Tuning an antibody against a DUF982 protein

The target is a DUF982 domain-containing protein from Aminobacter, possibly a single domain of it: MEFRPSIWVKEGDFAFFAIASVRDAIDFLDAWPSGKRNSFYYLAANSLQSAVAGAIEPAEARDVFEIFCRETGILVEAKMLD

The starting antibody Fv, numbered sequentially along each chain: VH: QVQLVQSGAEVKKPGSSVKVSCKASGGIVINQAISWVRQAPGQGLEWMGWIFLIFNTVNYAQKFQGRVIITADESSNTAYMELNSLKSEDTAVYYCAKHRLDYDSSRGLLSLTEMDIWGQGTMVTVSS VL: DIVLTQTPLSLPVSLGDQASISCRSSQSLVDSNGNTYLHWYLQKPGQSPKLLIYKASNRESGVPDRFSGSGSGTDFTLKISRVEAEDLGVYFCSQSTHDSPLTFGAGTKLELK

All structures and binding effects here are computed predictions, not measurements.

What happens with heavy Phe55→Asn / light His98→Lys? Phe55, in CDR-H2, lies against the target's Trp8, Phe16, Val76, Ala78 and Leu81, while His98, in CDR-L3, touches its Glu11 and Ala15 and forms backbone hydrogen bonds with its Asp13 and Phe14. Predicted binding is reduced. Lys98 gains a salt bridge to Glu11, but Asn55 reaches only Ala78. The new charge pair probably cannot repay the loss of hydrophobic packing.

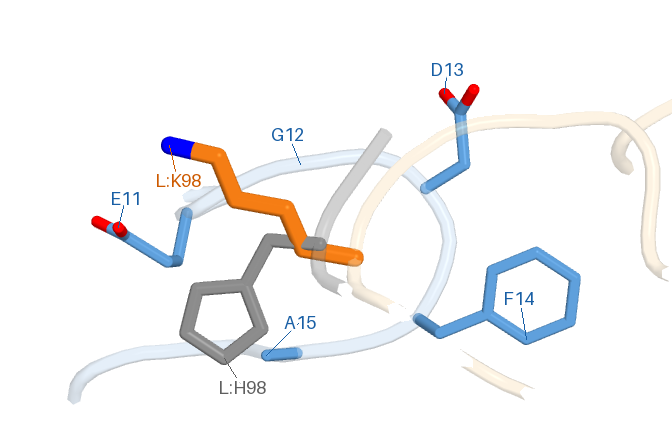
Light His98→Lys beside target Glu11 to Ala15, with the old side chain gray, the new one orange and target residues blue. Each close-up shows one of several predicted models, with close polar atoms joined by dashes; a bond that most other predictions lack is treated as absent in the text.

How does heavy Phe55→Met / Thr57→Ser fare? Phe55 covers that hydrophobic patch, and Thr57 only grazes target Val76. Computed binding goes up, making this the best design so far. Met55 keeps all the patch contacts except Leu81, and Ser57 settles against target Phe16. Flexible methionine and a smaller neighbor may fit this surface more easily, though their contributions cannot be separated.

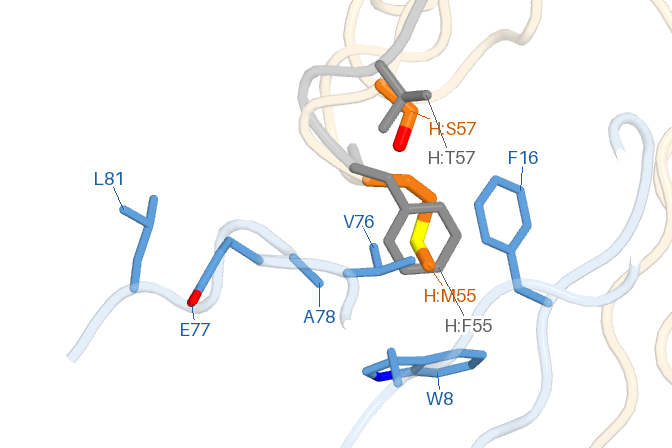
Heavy Phe55→Met / Thr57→Ser with target Trp8, Phe16, Val76 and Ala78.

What about heavy Trp50→His with light Ser100→Lys / Leu102→Phe? Trp50 hydrogen-bonds to the backbone of target Asp13 and rests on target Phe14 and Phe16; Ser100 bonds to Asp13, and Leu102 meets Phe14. The calculation disfavors this candidate. His50 and Phe102 still touch Phe14, but both His50 and Lys100 lose the bonds to Asp13, and heavy Leu112 loses its packing. A looser grip on this target loop is the likely cause.

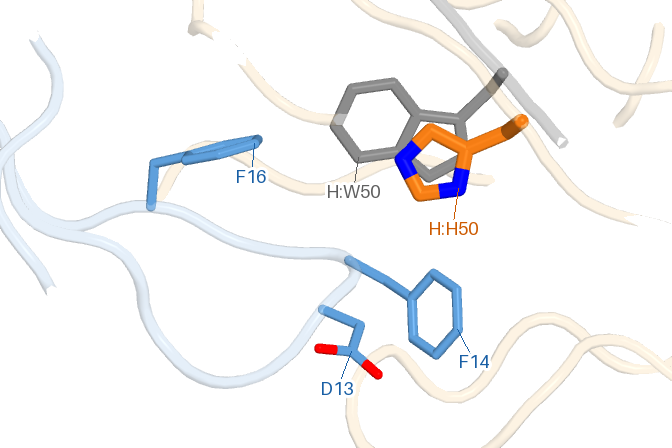
Heavy Trp50→His near target Asp13, Phe14 and Phe16.

What follows from heavy Leu112→Trp / light Ser96→Thr? Leu112, in CDR-H3, pairs its backbone with target Phe14 and lies against both that ring and target Phe16. Ser96 just brushes Phe14. The result is a large predicted loss, with no reliable binding arrangement. Tryptophan may be too bulky here, but there are no dependable contacts to confirm it.

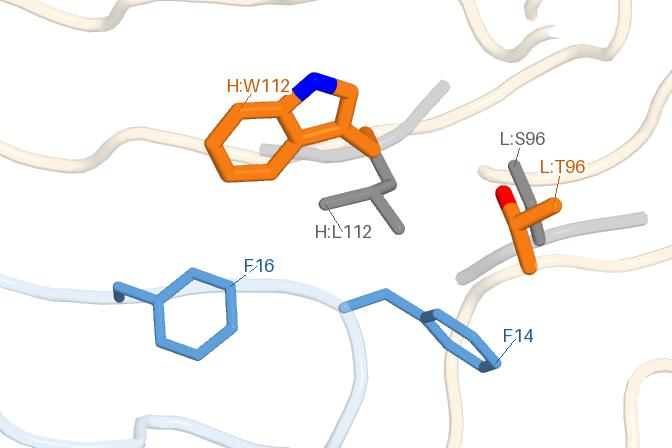
Heavy Leu112→Trp / light Ser96→Thr with target Phe14 and Phe16.

Next, what does heavy Met55→Ile / Leu109→Val / Leu110→Arg do? Met55 covers the hydrophobic patch, Leu109 touches target Glu11 and Phe17, and Leu110 lies on target Trp8 while pairing its backbone with target Phe16. Computed binding goes down sharply, and the complex cannot be modelled with confidence. Introducing β-branched residues and a charge at these packing positions plausibly spoils the fit.

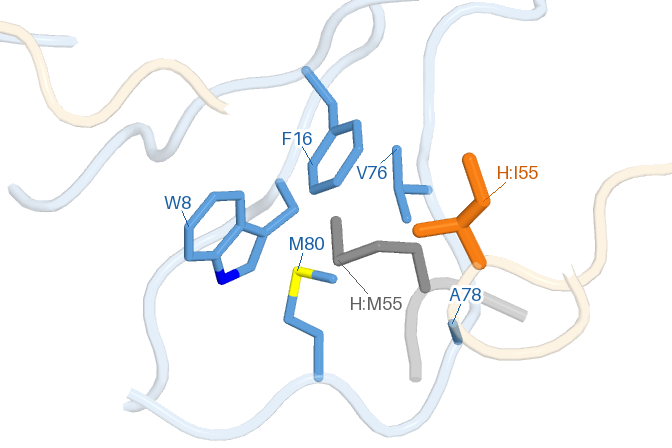
Heavy Met55→Ile with target Trp8, Phe16, Val76, Ala78 and Met80.

How does heavy Met55→Phe / Gly108→Ser compare? Met55 sits on the same patch, and Gly108 makes a backbone hydrogen bond with target Ala18. Predicted affinity is much lower. Phe55 touches the same residues as methionine, and Ser108 keeps the bond and adds packing on Ala18. Heavy Ser57 loses target Phe16, but the contacts do not explain so large a drop.

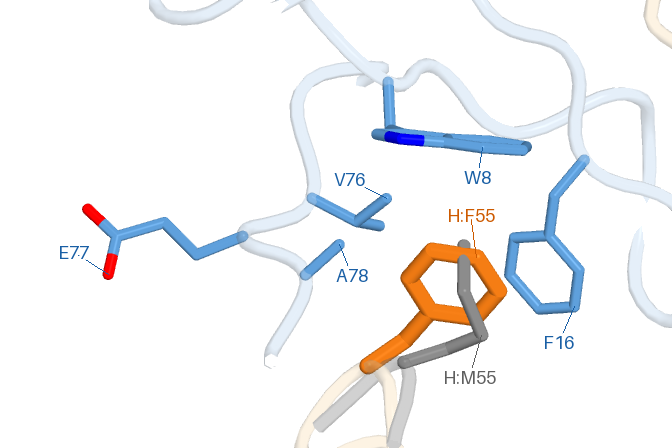
Heavy Met55→Phe with target Trp8, Phe16 and Val76 to Ala78.

What is the effect of heavy Ile54→Asp / light Ser96→Trp? Ile54 bonds backbone to backbone with target Lys79, and Ser96 is at the fringe of target Phe14. Predicted binding is reduced. Asp54 keeps the backbone bond without forming a salt bridge, and Trp96 presses on Phe14. An unpaired charge or a crowded ring could be responsible; the contacts do not say which.

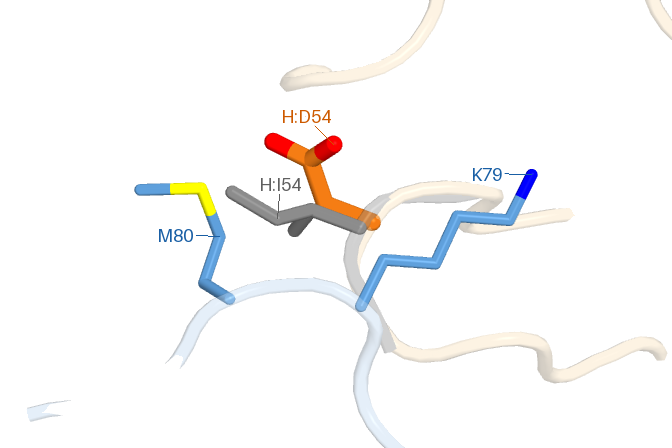
Heavy Ile54→Asp near target Lys79 and Met80.

What does heavy Leu109→Ile do alone? The leucine spans target Glu11 and Phe17. Computed binding goes down. Ile109 keeps Phe17 but no longer reaches Glu11. Since these side chains are isomers, shape appears to matter here beyond hydrophobicity: isoleucine branches closer to the backbone.

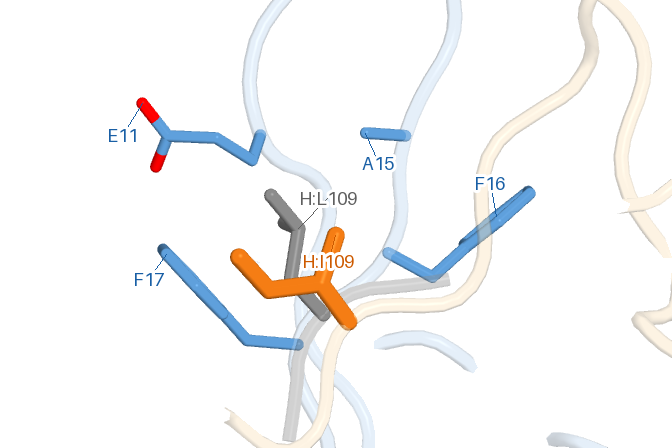
Heavy Leu109→Ile with target Glu11 and Ala15 to Phe17.

And heavy Leu109→Ile / Ser111→Thr with light Ser100→Pro? Leu109 again starts on target Glu11 and Phe17, Ser111 skims target Phe14 and Ala15, and Ser100 bonds to target Asp13 through both backbone and side chain. The calculation strongly disfavors the candidate and finds no trustworthy placement. Ile109 already carries a predicted cost, and proline, which has no backbone NH to offer Asp13, may add to it.

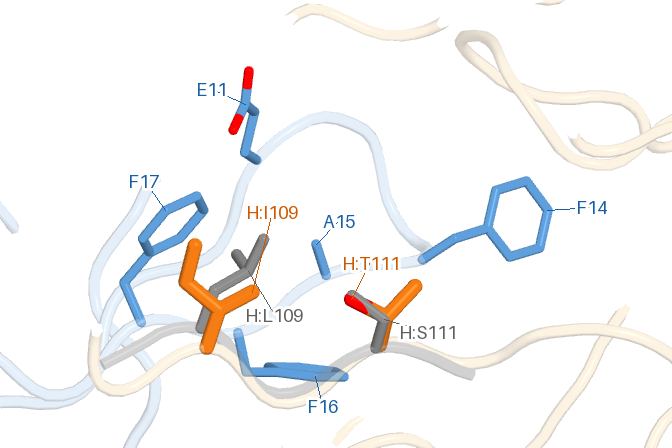
Heavy Leu109→Ile / Ser111→Thr with target Glu11 and Phe14 to Phe17.

What comes of heavy Ser111→Ala / light His98→Asn? In the best design so far, both have only glancing contact with target Phe14, and Ser111 with target Ala15 too. Predicted binding is essentially unchanged, so neither mutation is kept. Ala111 stays marginal, while Asn98 makes backbone bonds with target Asp13 and Phe14. Neither the serine hydroxyl nor the histidine ring seems essential.

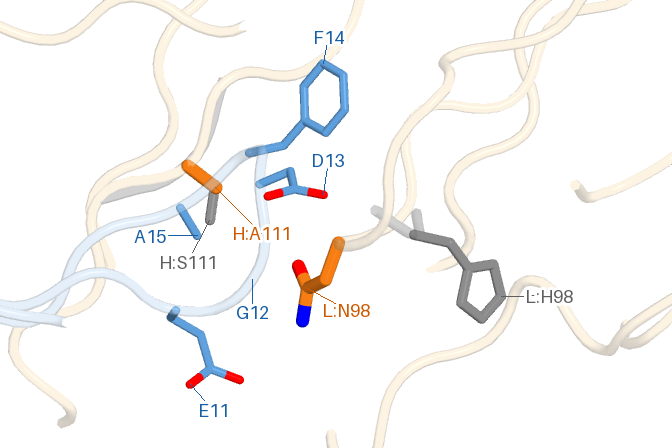
Light His98→Asn / heavy Ser111→Ala along target Glu11 to Ala15.

How does heavy Leu109→Arg / light Ser100→Gln turn out? Leu109 lies against target Glu11 and Phe17, and Ser100 holds target Asp13. Predicted affinity is far lower. Arg109 forms a salt bridge with Glu11 and keeps Phe17, but Gln100 loses the hydrogen bonds to Asp13. The bridge may be too weak to make up for those bonds and for leucine's fit.

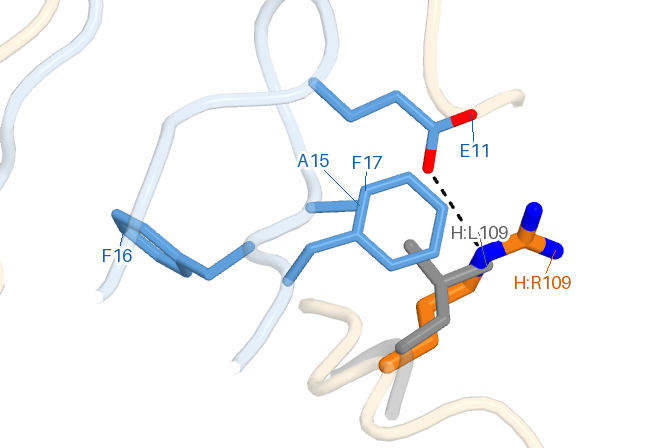
Heavy Leu109→Arg with target Glu11 and Ala15 to Phe17.

What about heavy Ser111→Gly / Leu112→Asn with light Leu102→Gln? Both leucines lie against target Phe14, Leu112 also meets target Phe16, and Ser111 makes only faint contact. This brings a large predicted loss and no convincing complex. Polar amides are probably poor partners for these aromatic rings, and glycine may also loosen CDR-H3.

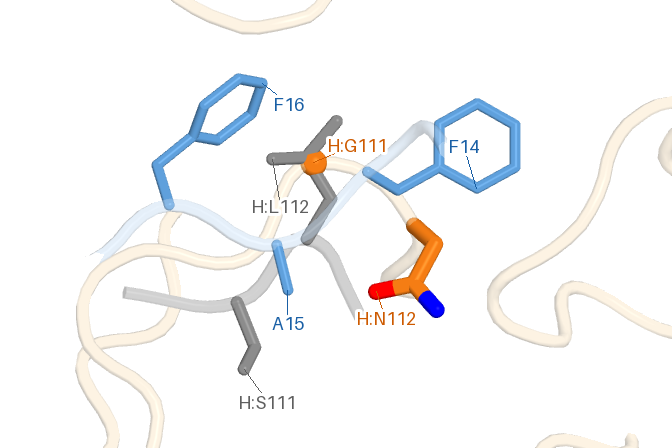
Heavy Leu112→Asn / Ser111→Gly with target Phe14, Ala15 and Phe16.

What does heavy Leu53→Asp do by itself? This CDR-H2 leucine hardly reaches target Lys79. Predicted binding is improved, and the candidate becomes the best design so far. Asp53 forms a salt bridge with Lys79. The likely benefit is that a nearly idle side chain gains a charged partner while giving up very little packing.

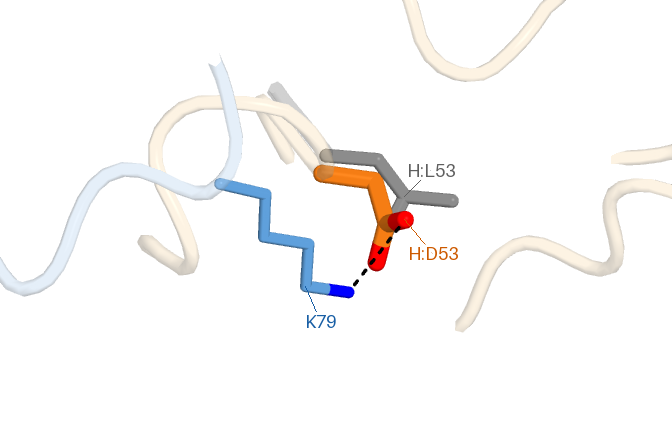
Heavy Leu53→Asp beside target Lys79.

What happens with heavy Ile54→Lys / Gly108→Lys and light His98→Gln? Ile54 bonds to the backbone of target Lys79 and touches target Met80, and Gly108 bonds to target Ala18. His98 now meets target Glu11 and pairs its backbone with target Asp13 and Phe14. Computed binding stays about level, and the candidate is set aside. Lys54 keeps isoleucine's contacts, Lys108 adds packing and a salt bridge to target Asp24, and Gln98 loses the bond to Phe14. Gains and losses may cancel.

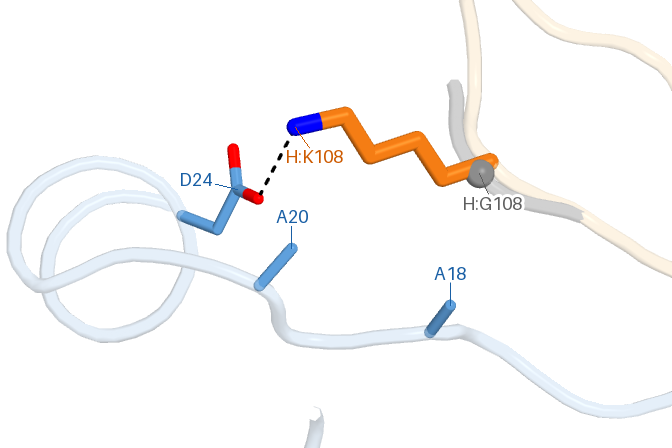
Heavy Gly108→Lys with target Ala18, Ala20 and Asp24.

How does heavy Gly108→Lys fare with light Ser96→Asn / Thr97→Val? Gly108 offers only its backbone to target Ala18, and both light residues graze target Phe14. The calculation favors this candidate, now the best design so far. Lys108 keeps the backbone bond, lies along target Ala18 and Ala20, and forms a salt bridge with Asp24 in the target's helix. Asn96 moves against Phe14, while Val97 has no lasting target contact. Lysine's reach plausibly helps, but it is never tested alone, and the light mutations may share the credit.

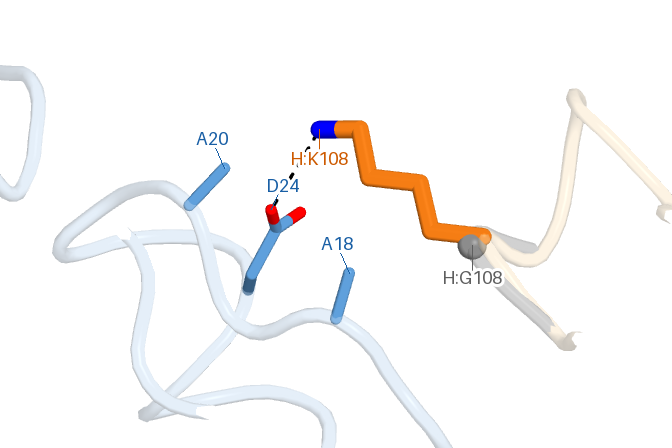
Heavy Gly108→Lys alongside target Ala18, Ala20 and Asp24.

What is the effect of heavy Ser57→Thr / light Ser100→Gly? Ser57 touches target Phe16, and Ser100 bonds to target Asp13 through backbone and side chain. Predicted binding is about the same, so these mutations are not carried forward. Thr57 still meets Phe16, and Gly100 retains the backbone bond to Asp13. That bond, missing with lysine and glutamine, may matter more than the serine hydroxyl.

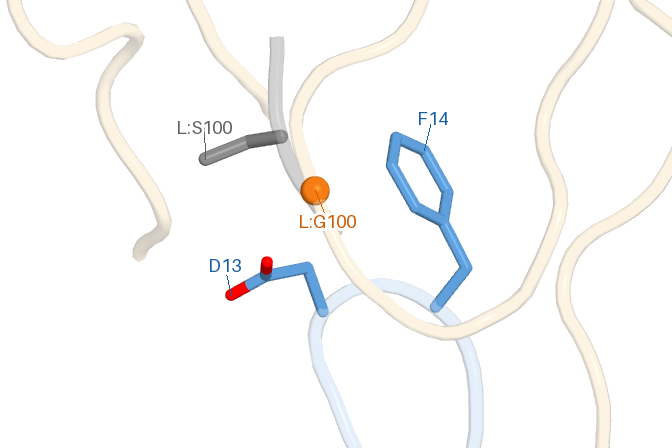
Light Ser100→Gly near target Asp13 and Phe14.

The best design overall carries heavy Leu53→Asp / Phe55→Met / Thr57→Ser / Gly108→Lys and light Ser96→Asn / Thr97→Val. Its interface is confidently modelled, and its predicted binding is far better than that of the start.

Its sequence: VH: QVQLVQSGAEVKKPGSSVKVSCKASGGIVINQAISWVRQAPGQGLEWMGWIFDIMNSVNYAQKFQGRVIITADESSNTAYMELNSLKSEDTAVYYCAKHRLDYDSSRKLLSLTEMDIWGQGTMVTVSS VL: DIVLTQTPLSLPVSLGDQASISCRSSQSLVDSNGNTYLHWYLQKPGQSPKLLIYKASNRESGVPDRFSGSGSGTDFTLKISRVEAEDLGVYFCSQNVHDSPLTFGAGTKLELK

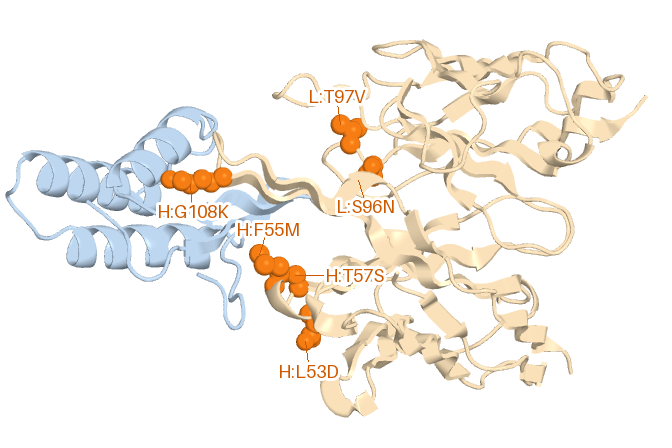
The final complex, with the target pale blue, the binder pale orange and side chains that differ from the start as orange spheres.

The predictions favor a binder whose CDR-H3 backbone pairs with target Phe14, Phe16 and Ala18, with leucines at heavy 109, 110 and 112 packing alongside. They favor hydrophobic surroundings for target Phe14, supplied by heavy Trp47, Trp50 and Leu112 and light Leu102. Heavy methionine 55 suits the patch formed by target Trp8, Phe16, Val76 and Ala78, and a small residue at light 100 preserves the backbone bond to target Asp13.

Charges are favored at the edges, where little packing is sacrificed: aspartate at heavy 53 for target Lys79 and, less certainly, lysine at heavy 108 for target Asp24. The calculations argue against isoleucine at heavy 109. Judging from combined mutations, they also argue against polar or oversized replacements for the packing leucines, long side chains or proline at light 100, and giving up established contacts for a salt bridge to target Glu11.